Engineer: The target is a transcription elongation factor from Weeksellaceae, possibly just one domain of it, and the binder is a 91-residue minibinder.

Target sequence: MNKKEVLESIIKEQQSVIENLQESVDRYKTASDLEENSASDPDELSHQTEAKDMQLRFEQLHSEAKNNLNLLESEKENSYEEIENGSLIETENFFFFVGISVPSFDLNGKQVISVSEEAPIFKEMQGKKAGDEFKMGDTDYKILDIK

Starting binder sequence: SKYVLAPSGFVEKKDLKDIIKDVREALKIKSKRKLEKMMYKIMRKFFDVGELTYGMQIDQLILMLEKGMSVEEIKKELRKILSELEKIAAN

Predicted structure:
């Protein structure tokens, strides 16, 4: 599979994530608004604060998810020779994309894994090329290709 | 390596083990209110380590608890998540 085909599959997963995050934002916004209108009890004030905190957290996650969708779209046409932000790495066992975090999924018998450039494992892998190896858990993986 | 593969990417073993400890503590809670607070804490930790899949599963369980699913039904689902996390952490 080429890079564009793999990234289009990741985009589909990211769109589902964005929809789910929007539903959570809406739910916590409603909860925050309802508790504000009935805030005459210290326990209700505590629940209102928690709902507002969760609303803000999910709004941040939703905003990040939309930015990540834009990154995926822009990286479909790019190619790389070493592991860096925007690169797609192929091993025998999985595809590994660096740039955004989405739930992993199966694509034609290989797992697709996507991590943000802030992930600690990326710092250990950055700059590696096809033919190099990296370790996850107790297993070494060989880099077959970088796109 | 100190990393393991989880549904939303690679996570440090120590972070996953810390979350596992909190899930085990959640299973000891009998109060709906205290369980809900612990589940918010667990959800936040999942998001902090970039594990969006499990974080969103916890969010859904919090919703079900608020809609009337019993503490014991929630714990049944948490035990399934715990089993999966323990398998992941053992690699």
């Amino acid at each position: 599979m080429n890079k564009k085909e793999v990234l289009e599959s990741i985009i589909k997963e990211q769109q589902s994530v964005i929809e789910n995050l929007q539903e959570s934002v809406d739910r916590y916004k409603t909860a925050s608004d309802l508790e504000e209108n009935s805030a005459s009890d210290p326990d209700e004030l505590s629940h209102q604060t928690e709902a507002k905190d969760m609303q803000l957290r999910f709004e941040q996650l939703h905003s990040e998810a939309k930015n990540n969708l834009n990154l995926l779209e822009s990286e479909k046409e790019n190619s790389y020779e070493e592991i860096e932000n925007g690169s797609l790495i192929e091993t025998e066992n999985f595809f590994f994309f660096v740039g955004i975090s989405v739930p992993s999924f199966d694509l034609n018998g290989k797992q697709v894994i996507s991590v943000s450039e802030e992930a600690p494992i990326f710092k250990e892998m950055q700059g590696k090329k096809a033919g190099d190896e990296f370790k996850m858990g107790d297993t070494d993986y060989k880099i077959l290709d970088i796109k | 390596s100190k990393y393991v593969l989880a549904p939303s990417g690679f996570v440090e073993k120590k972070d996953l083990k810390d979350i596992i400890k909190d899930v085990r503590e959640a299973l000891k809670i009998k109060s709906k209110r205290k369980l809900e607070k612990m589940m918010y804490k667990i959800m936040r930790k999942f998001f902090d380590v970039g594990e969006l899949t499990y974080g969103m599963q916890i969010d859904q369980l919090i919703l079900m608890l608020e809609k009337g699913m019993s503490v014991e039904e929630i714990k049944k689902e948490l035990r399934k998540i715990l089993s999966e996390l323990e398998k992941i952490a053992a690699n």

Where does the binder sit?

Analyst: Its second and third helices lie against a helical face of the target that includes S24, R27, Y28, M54 and F58. Its N-terminal strands and loop reach a neighbouring patch around target S101, I113, I121 and M136. All the structures and binding outcomes here come from computational prediction, not measurement.

Engineer: The reference is the best design so far, initially the starting one. Binder E51, in a loop, has no lasting contact with the target. Does E51N reduce affinity?

Analyst: No, predicted affinity seems steady. N51 also stays clear of the target, although binder T53 now rests against target P103. That makes no evident difference, and the reference stays.

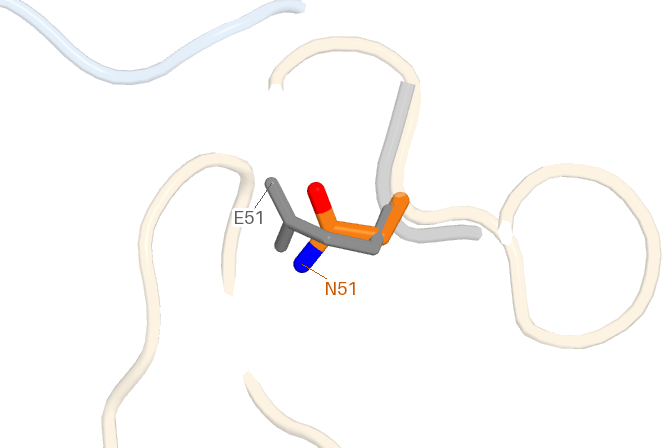
E51N, with no target residue near enough to draw; close-ups show the old side chain in gray, the new in orange and target residues in blue. Each close-up shows one of several predicted models, with close polar atoms joined by dashes; some don't hold up in repeat predictions, and the text doesn't count them.

Engineer: Binder D59, in the third helix, hydrogen-bonds to target S24 and Y28, forms a salt bridge with R27, and lies against Y28 and F58. What is the expected outcome of D59Y?

Analyst: Binding is likely much impaired. The mutant has no reliably placed complex, so there are no new contacts to read. A rigid aromatic ring may be unable to adapt to this polar spot.

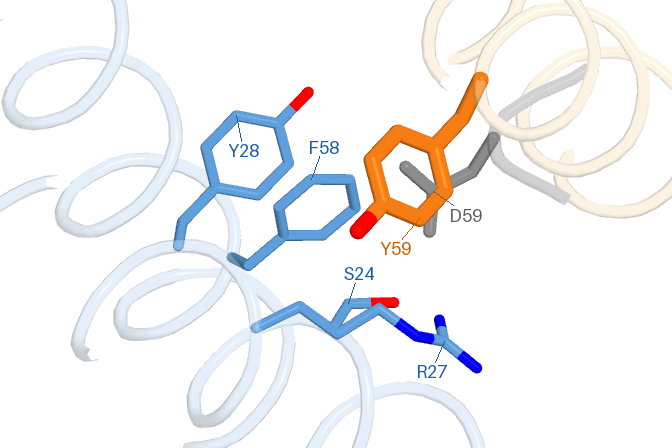
D59Y with target S24, R27, Y28 and F58.

Engineer: Binder F47, in the second helix, sits against target F58 and L61. Would F47Y make the complex more or less stable?

Analyst: Less stable, by the prediction. Y47 keeps both partners and binder L52 gains target P103, but binder S8 loses its backbone hydrogen bond to S101 and binder M56 leaves L21. The added hydroxyl may suit this nonpolar patch poorly and nudge the binder.

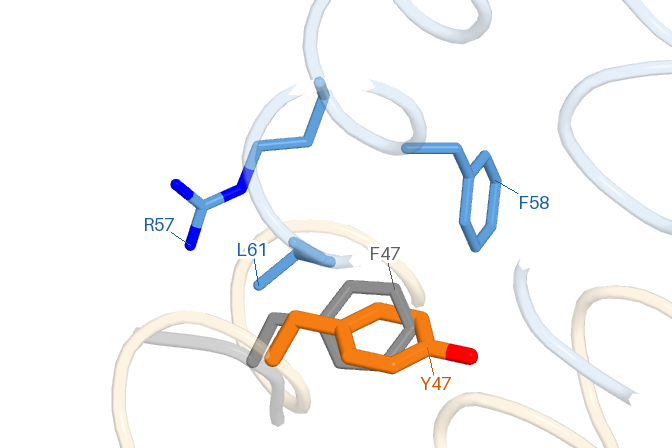
F47Y with target R57, F58 and L61.

Engineer: Binder K37, also in the second helix, only grazes target E50. Does K37A make the binder stick better?

Analyst: No, modelled binding stays roughly where it was. Alanine no longer reaches the target, which suggests that the lysine's glancing contact contributes little in this design.

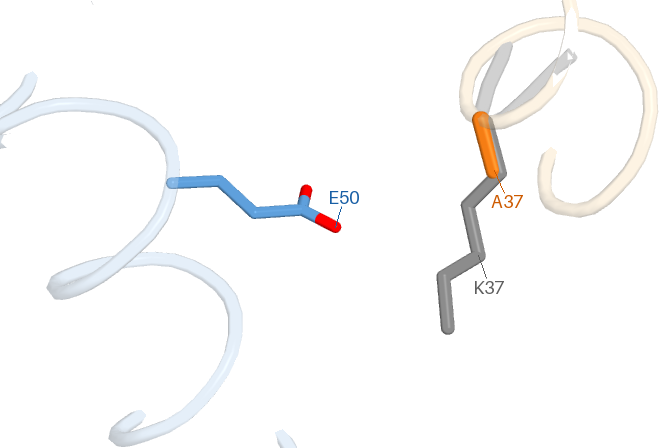
K37A with target E50.

Engineer: Binder M56, in the third helix, rests on target N20 and L21. What is your verdict on M56L?

Analyst: Neutral; predicted binding is flat. L56 only brushes target L21 and F58. Leucine is shorter and branched but still hydrophobic, and the looser fit is apparently tolerated.

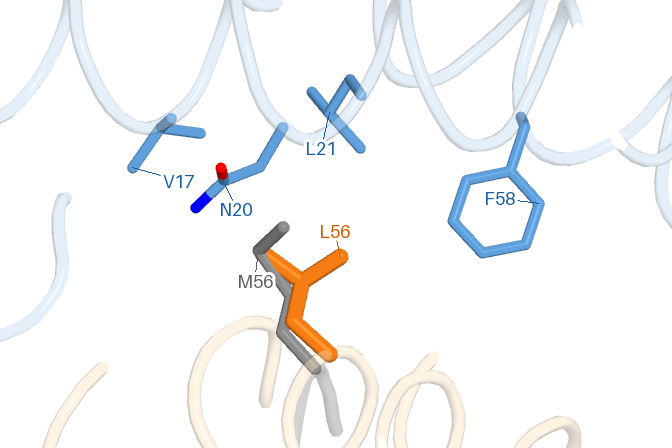
M56L with target V17, N20, L21 and F58.

Engineer: N91 is the binder's last residue and does not engage the target. True or false: N91Q would outperform the reference.

Analyst: False, the two are predicted to tie. Q91 makes no lasting contact either, as suits an exchange of similar amides outside the interface.

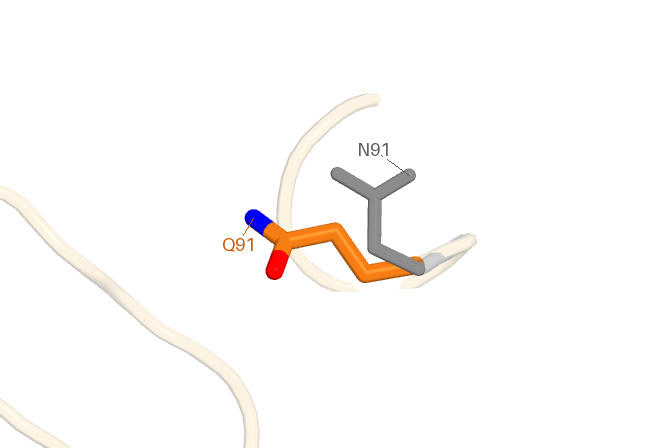
N91Q, with no target residue near enough to draw.

Engineer: At the binder's other end, K2 has no stable target partner. Does K2S lower affinity?

Analyst: No, computed affinity seems unchanged. Serine finds no partner either. The positive charge probably does little for binding in this pose.

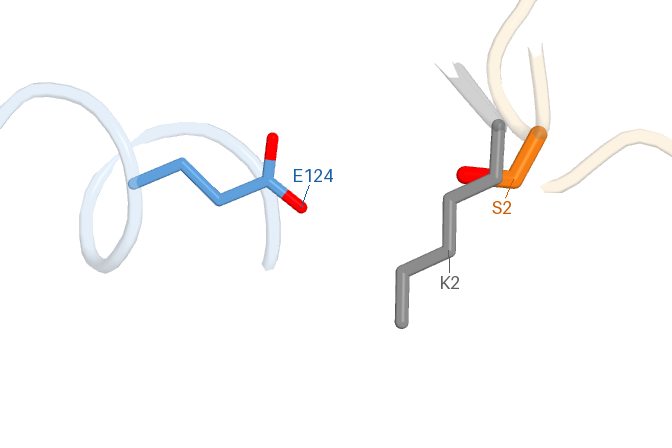
K2S with target E124.

Engineer: Binder S1 lightly touches target G137. How should S1T compare with the reference?

Analyst: Binding is likely comparable. T1 makes the same faint contact, and the chain end presumably has room for an extra methyl group.

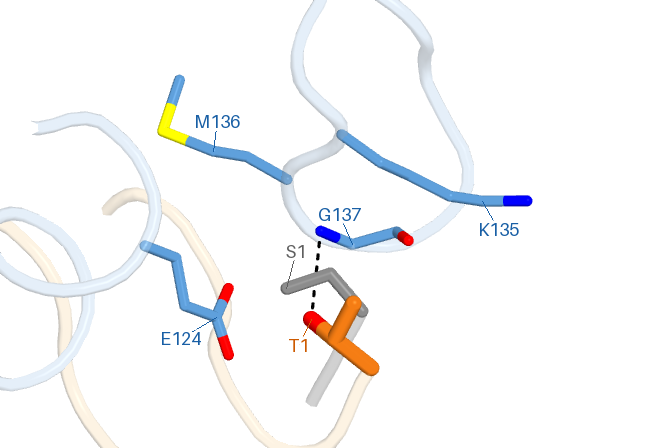
S1T with target E124, K135, M136 and G137.

Engineer: Binder Y3, in the first strand, leans on target P120. With Y3M, is the complex more or less stable?

Analyst: About equally stable in the prediction. M3 still leans on P120, so in this pose a nonpolar chain seems to serve as well as the ring.

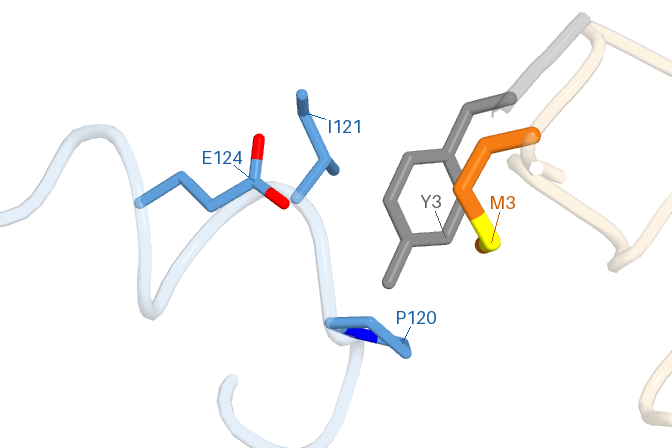
Y3M with target P120, I121 and E124.

Engineer: Back to binder D59, with its hydrogen bonds to target S24 and Y28, its salt bridge to R27 and its contact with F58. Does D59E improve binding?

Analyst: No, it makes predicted binding far worse. E59 keeps the S24 bond, the salt bridge and the packing against Y28 and F58, but loses the hydrogen bond to Y28. The extra methylene may misplace the carboxylate, though the contacts hardly explain so large a fall. Keeping the charge is not enough.

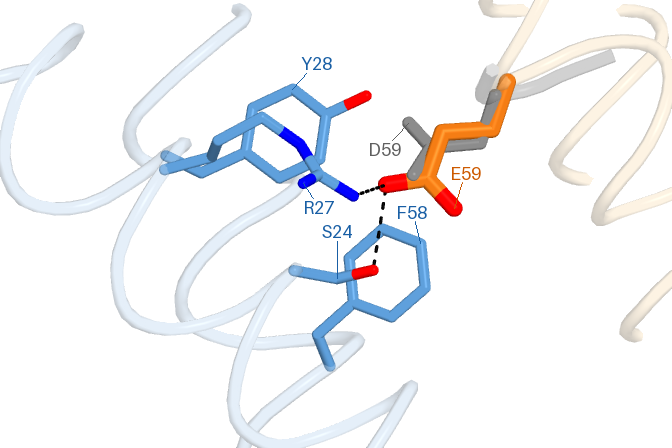
D59E with target S24, R27, Y28 and F58.

Engineer: One helical turn along, binder L63 lies against target R27. What verdict does L63V get?

Analyst: Neutral, with modelled binding level. Valine still meets R27, so a smaller hydrophobic side chain appears sufficient there.

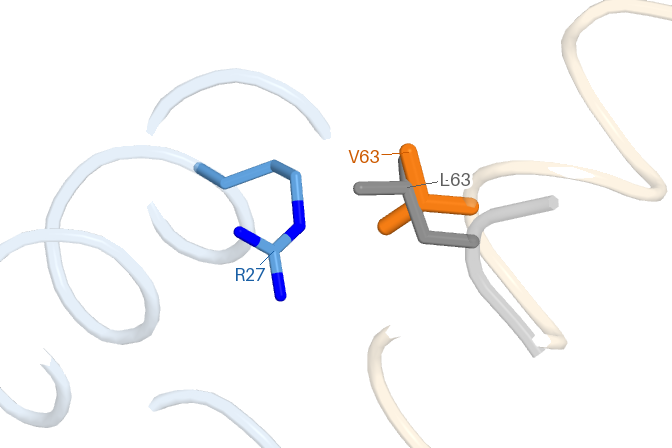
L63V with target R27.

Engineer: Binder D59 still ties together target S24, R27 and Y28, beside F58. True or false: D59R would beat the reference.

Analyst: True, it is predicted to bind better, and it becomes the reference. R59 gives up R27 and Y28, hydrogen-bonds to S24 and the backbone of N20, and lies along N20 and F58.

The pose shifts too. Binder S1 gains a hydrogen bond to the target G137 backbone, and binder Y3 reaches M136. Binder P7 trades its backbone hydrogen bond with S104 for one with Q111, while binder S8 loses its bond to S101 and binder Y40 leaves Y28. Arginine is long, flexible and a good hydrogen-bond donor, so it plausibly supports an arrangement unavailable to tyrosine or glutamate. The gain may belong to that whole arrangement.

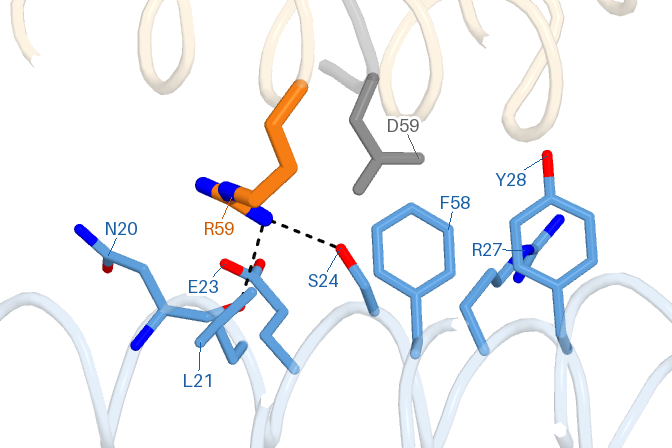
D59R with target N20, L21, E23, S24, R27, Y28 and F58.

Engineer: In this reference, binder F10, in the second strand, nestles among target F94, I121, M136 and Y141. Does F10K reduce affinity?

Analyst: Yes, predicted affinity drops sharply, and the mutant finds no convincing position on the target. Lysine would put a charge into a hydrophobic pocket and leave the ring's space poorly filled, which suggests that F10 is an anchor.

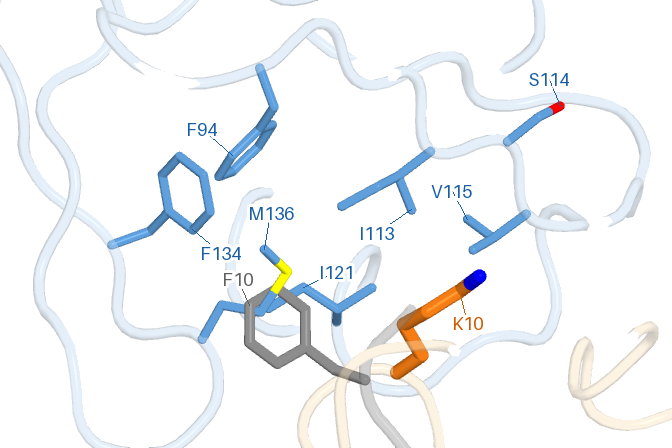
F10K with target F94, I113, V115, I121, F134 and M136.

Engineer: Binder F47 now contacts target L61. What do you expect of F47L?

Analyst: Binding is likely comparable to the reference. L47 keeps that contact. Together with the tyrosine result, this suggests that being nonpolar matters more than being aromatic, although the two mutants have different backgrounds.

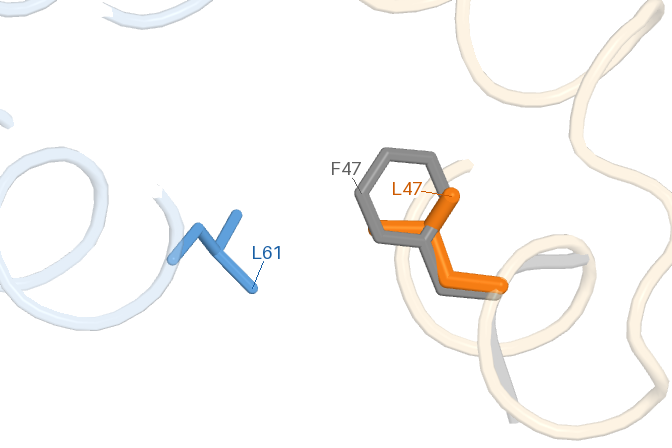
F47L with target L61.

Engineer: Binder S8, in the loop between the strands, skims target V102, P103, S104, I113, S114 and V115. Would S8N leave the complex more or less stable?

Analyst: Much less stable, as modelled, with no trustworthy pose. Serine's contacts are light but closely surround it, so the larger asparagine may simply not fit.

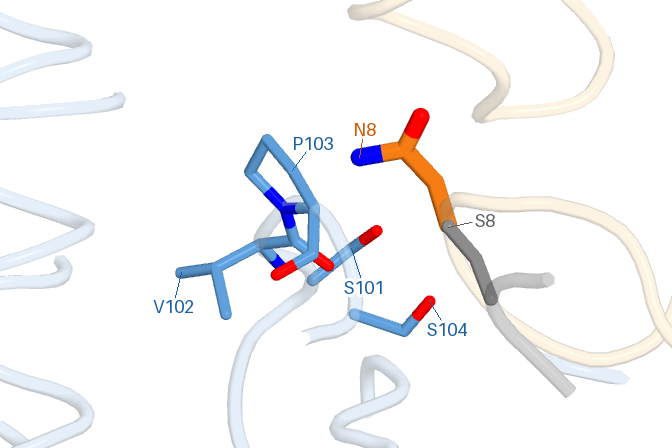
S8N with target S101, V102, P103 and S104.

Engineer: Binder L65, in the third helix, makes no persistent target contact. Does L65E help the binder stick?

Analyst: Yes, it improves predicted binding, and the reference now carries D59R/L65E. E65 does not engage the target either, so contacts do not explain the gain. An effect on the binder's own helix or surface charge is conceivable.

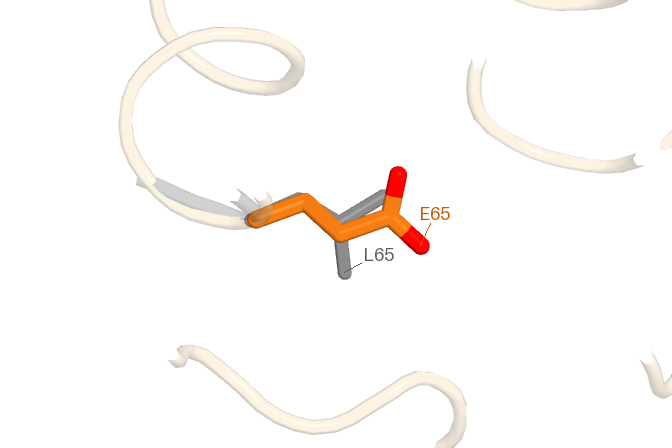
L65E, with no target residue near enough to draw.

Engineer: Binder E51 still has no regular partner on the target. What is the verdict on E51N in this background?

Analyst: Strongly unfavourable; predicted binding goes far down. N51 stays off the target, but the pose moves. Binder Y40 gains a hydrogen bond to target Y28, and binder R59 a salt bridge with E23. Meanwhile binder K2 loses a salt bridge and Y3 a hydrogen bond, both with target E124, and binder R33 loses its salt bridge with E50.

The loop may help position the two parts of the interface. This substitution is neutral in the starting design, so its effect seems to depend on the rest of the binder.

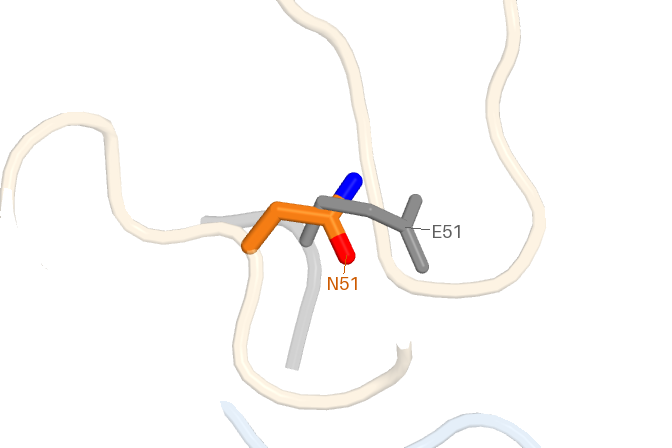
E51N in the D59R/L65E background, with no target residue near enough to draw.

Engineer: The binder's own L61, in its third helix, has no sustained target contact. True or false: L61D would outperform the reference.

Analyst: False, it is predicted to do far worse. D61 remains off the target, yet other contacts change. Binder Y3 gains a hydrogen bond to the target I121 backbone, and binder M64 meets S24 and R27. Binder E36 loses its hydrogen bond to Y28, binder I62 leaves Y28, and binder L63 leaves E23. Aspartate is charged and a poor helix former, so it may disturb the fold that presents these residues.

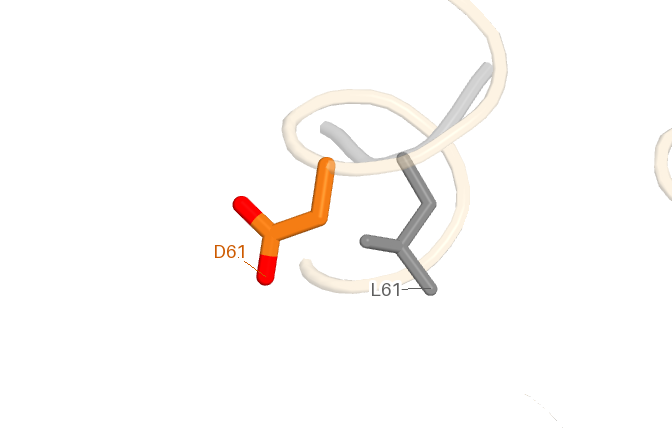
Binder L61D, with no target residue near enough to draw.

Engineer: Which design is best overall?

Analyst: D59R/L65E, which is predicted to bind better than the start and has a confidently modelled interface.

Final binder sequence: SKYVLAPSGFVEKKDLKDIIKDVREALKIKSKRKLEKMMYKIMRKFFDVGELTYGMQIRQLILMEEKGMSVEEIKKELRKILSELEKIAAN

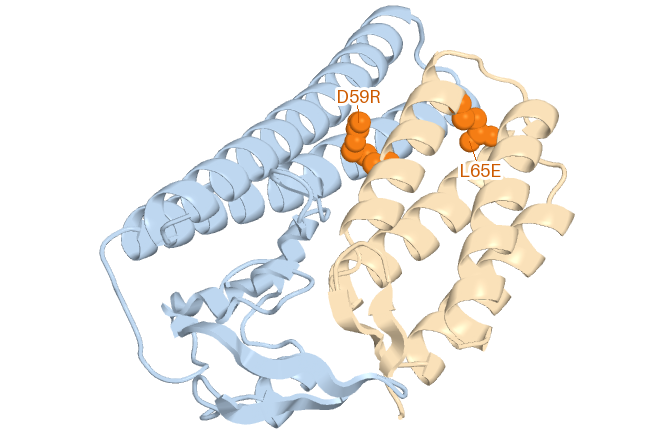
The final complex, with the target in pale blue, the binder in pale orange and the substituted side chains R59 and E65 as orange spheres.

Engineer: What does this target want from a binder?

Analyst: The predictions favor a hydrophobic anchor such as binder F10 against target F94, I121 and M136, and a small residue at binder position 8. On the helical face they favor arginine at 59, hydrogen-bonding to target S24 and the N20 backbone, and phenylalanine or leucine at 47, against target L61. Binder positions 3, 56 and 63 accept other nonpolar side chains, at least in the starting background.

The final model also has salt bridges from binder K2 to target E124, R33 and K37 to E50, and K67 to E23, though none is shown to be essential. Away from the interface, the predictions favor glutamate at binder 65 and keeping binder E51 and L61. They disfavor lysine at 10, asparagine at 8, tyrosine at 47, tyrosine or glutamate at 59, aspartate at 61 and, with D59R/L65E in place, asparagine at 51.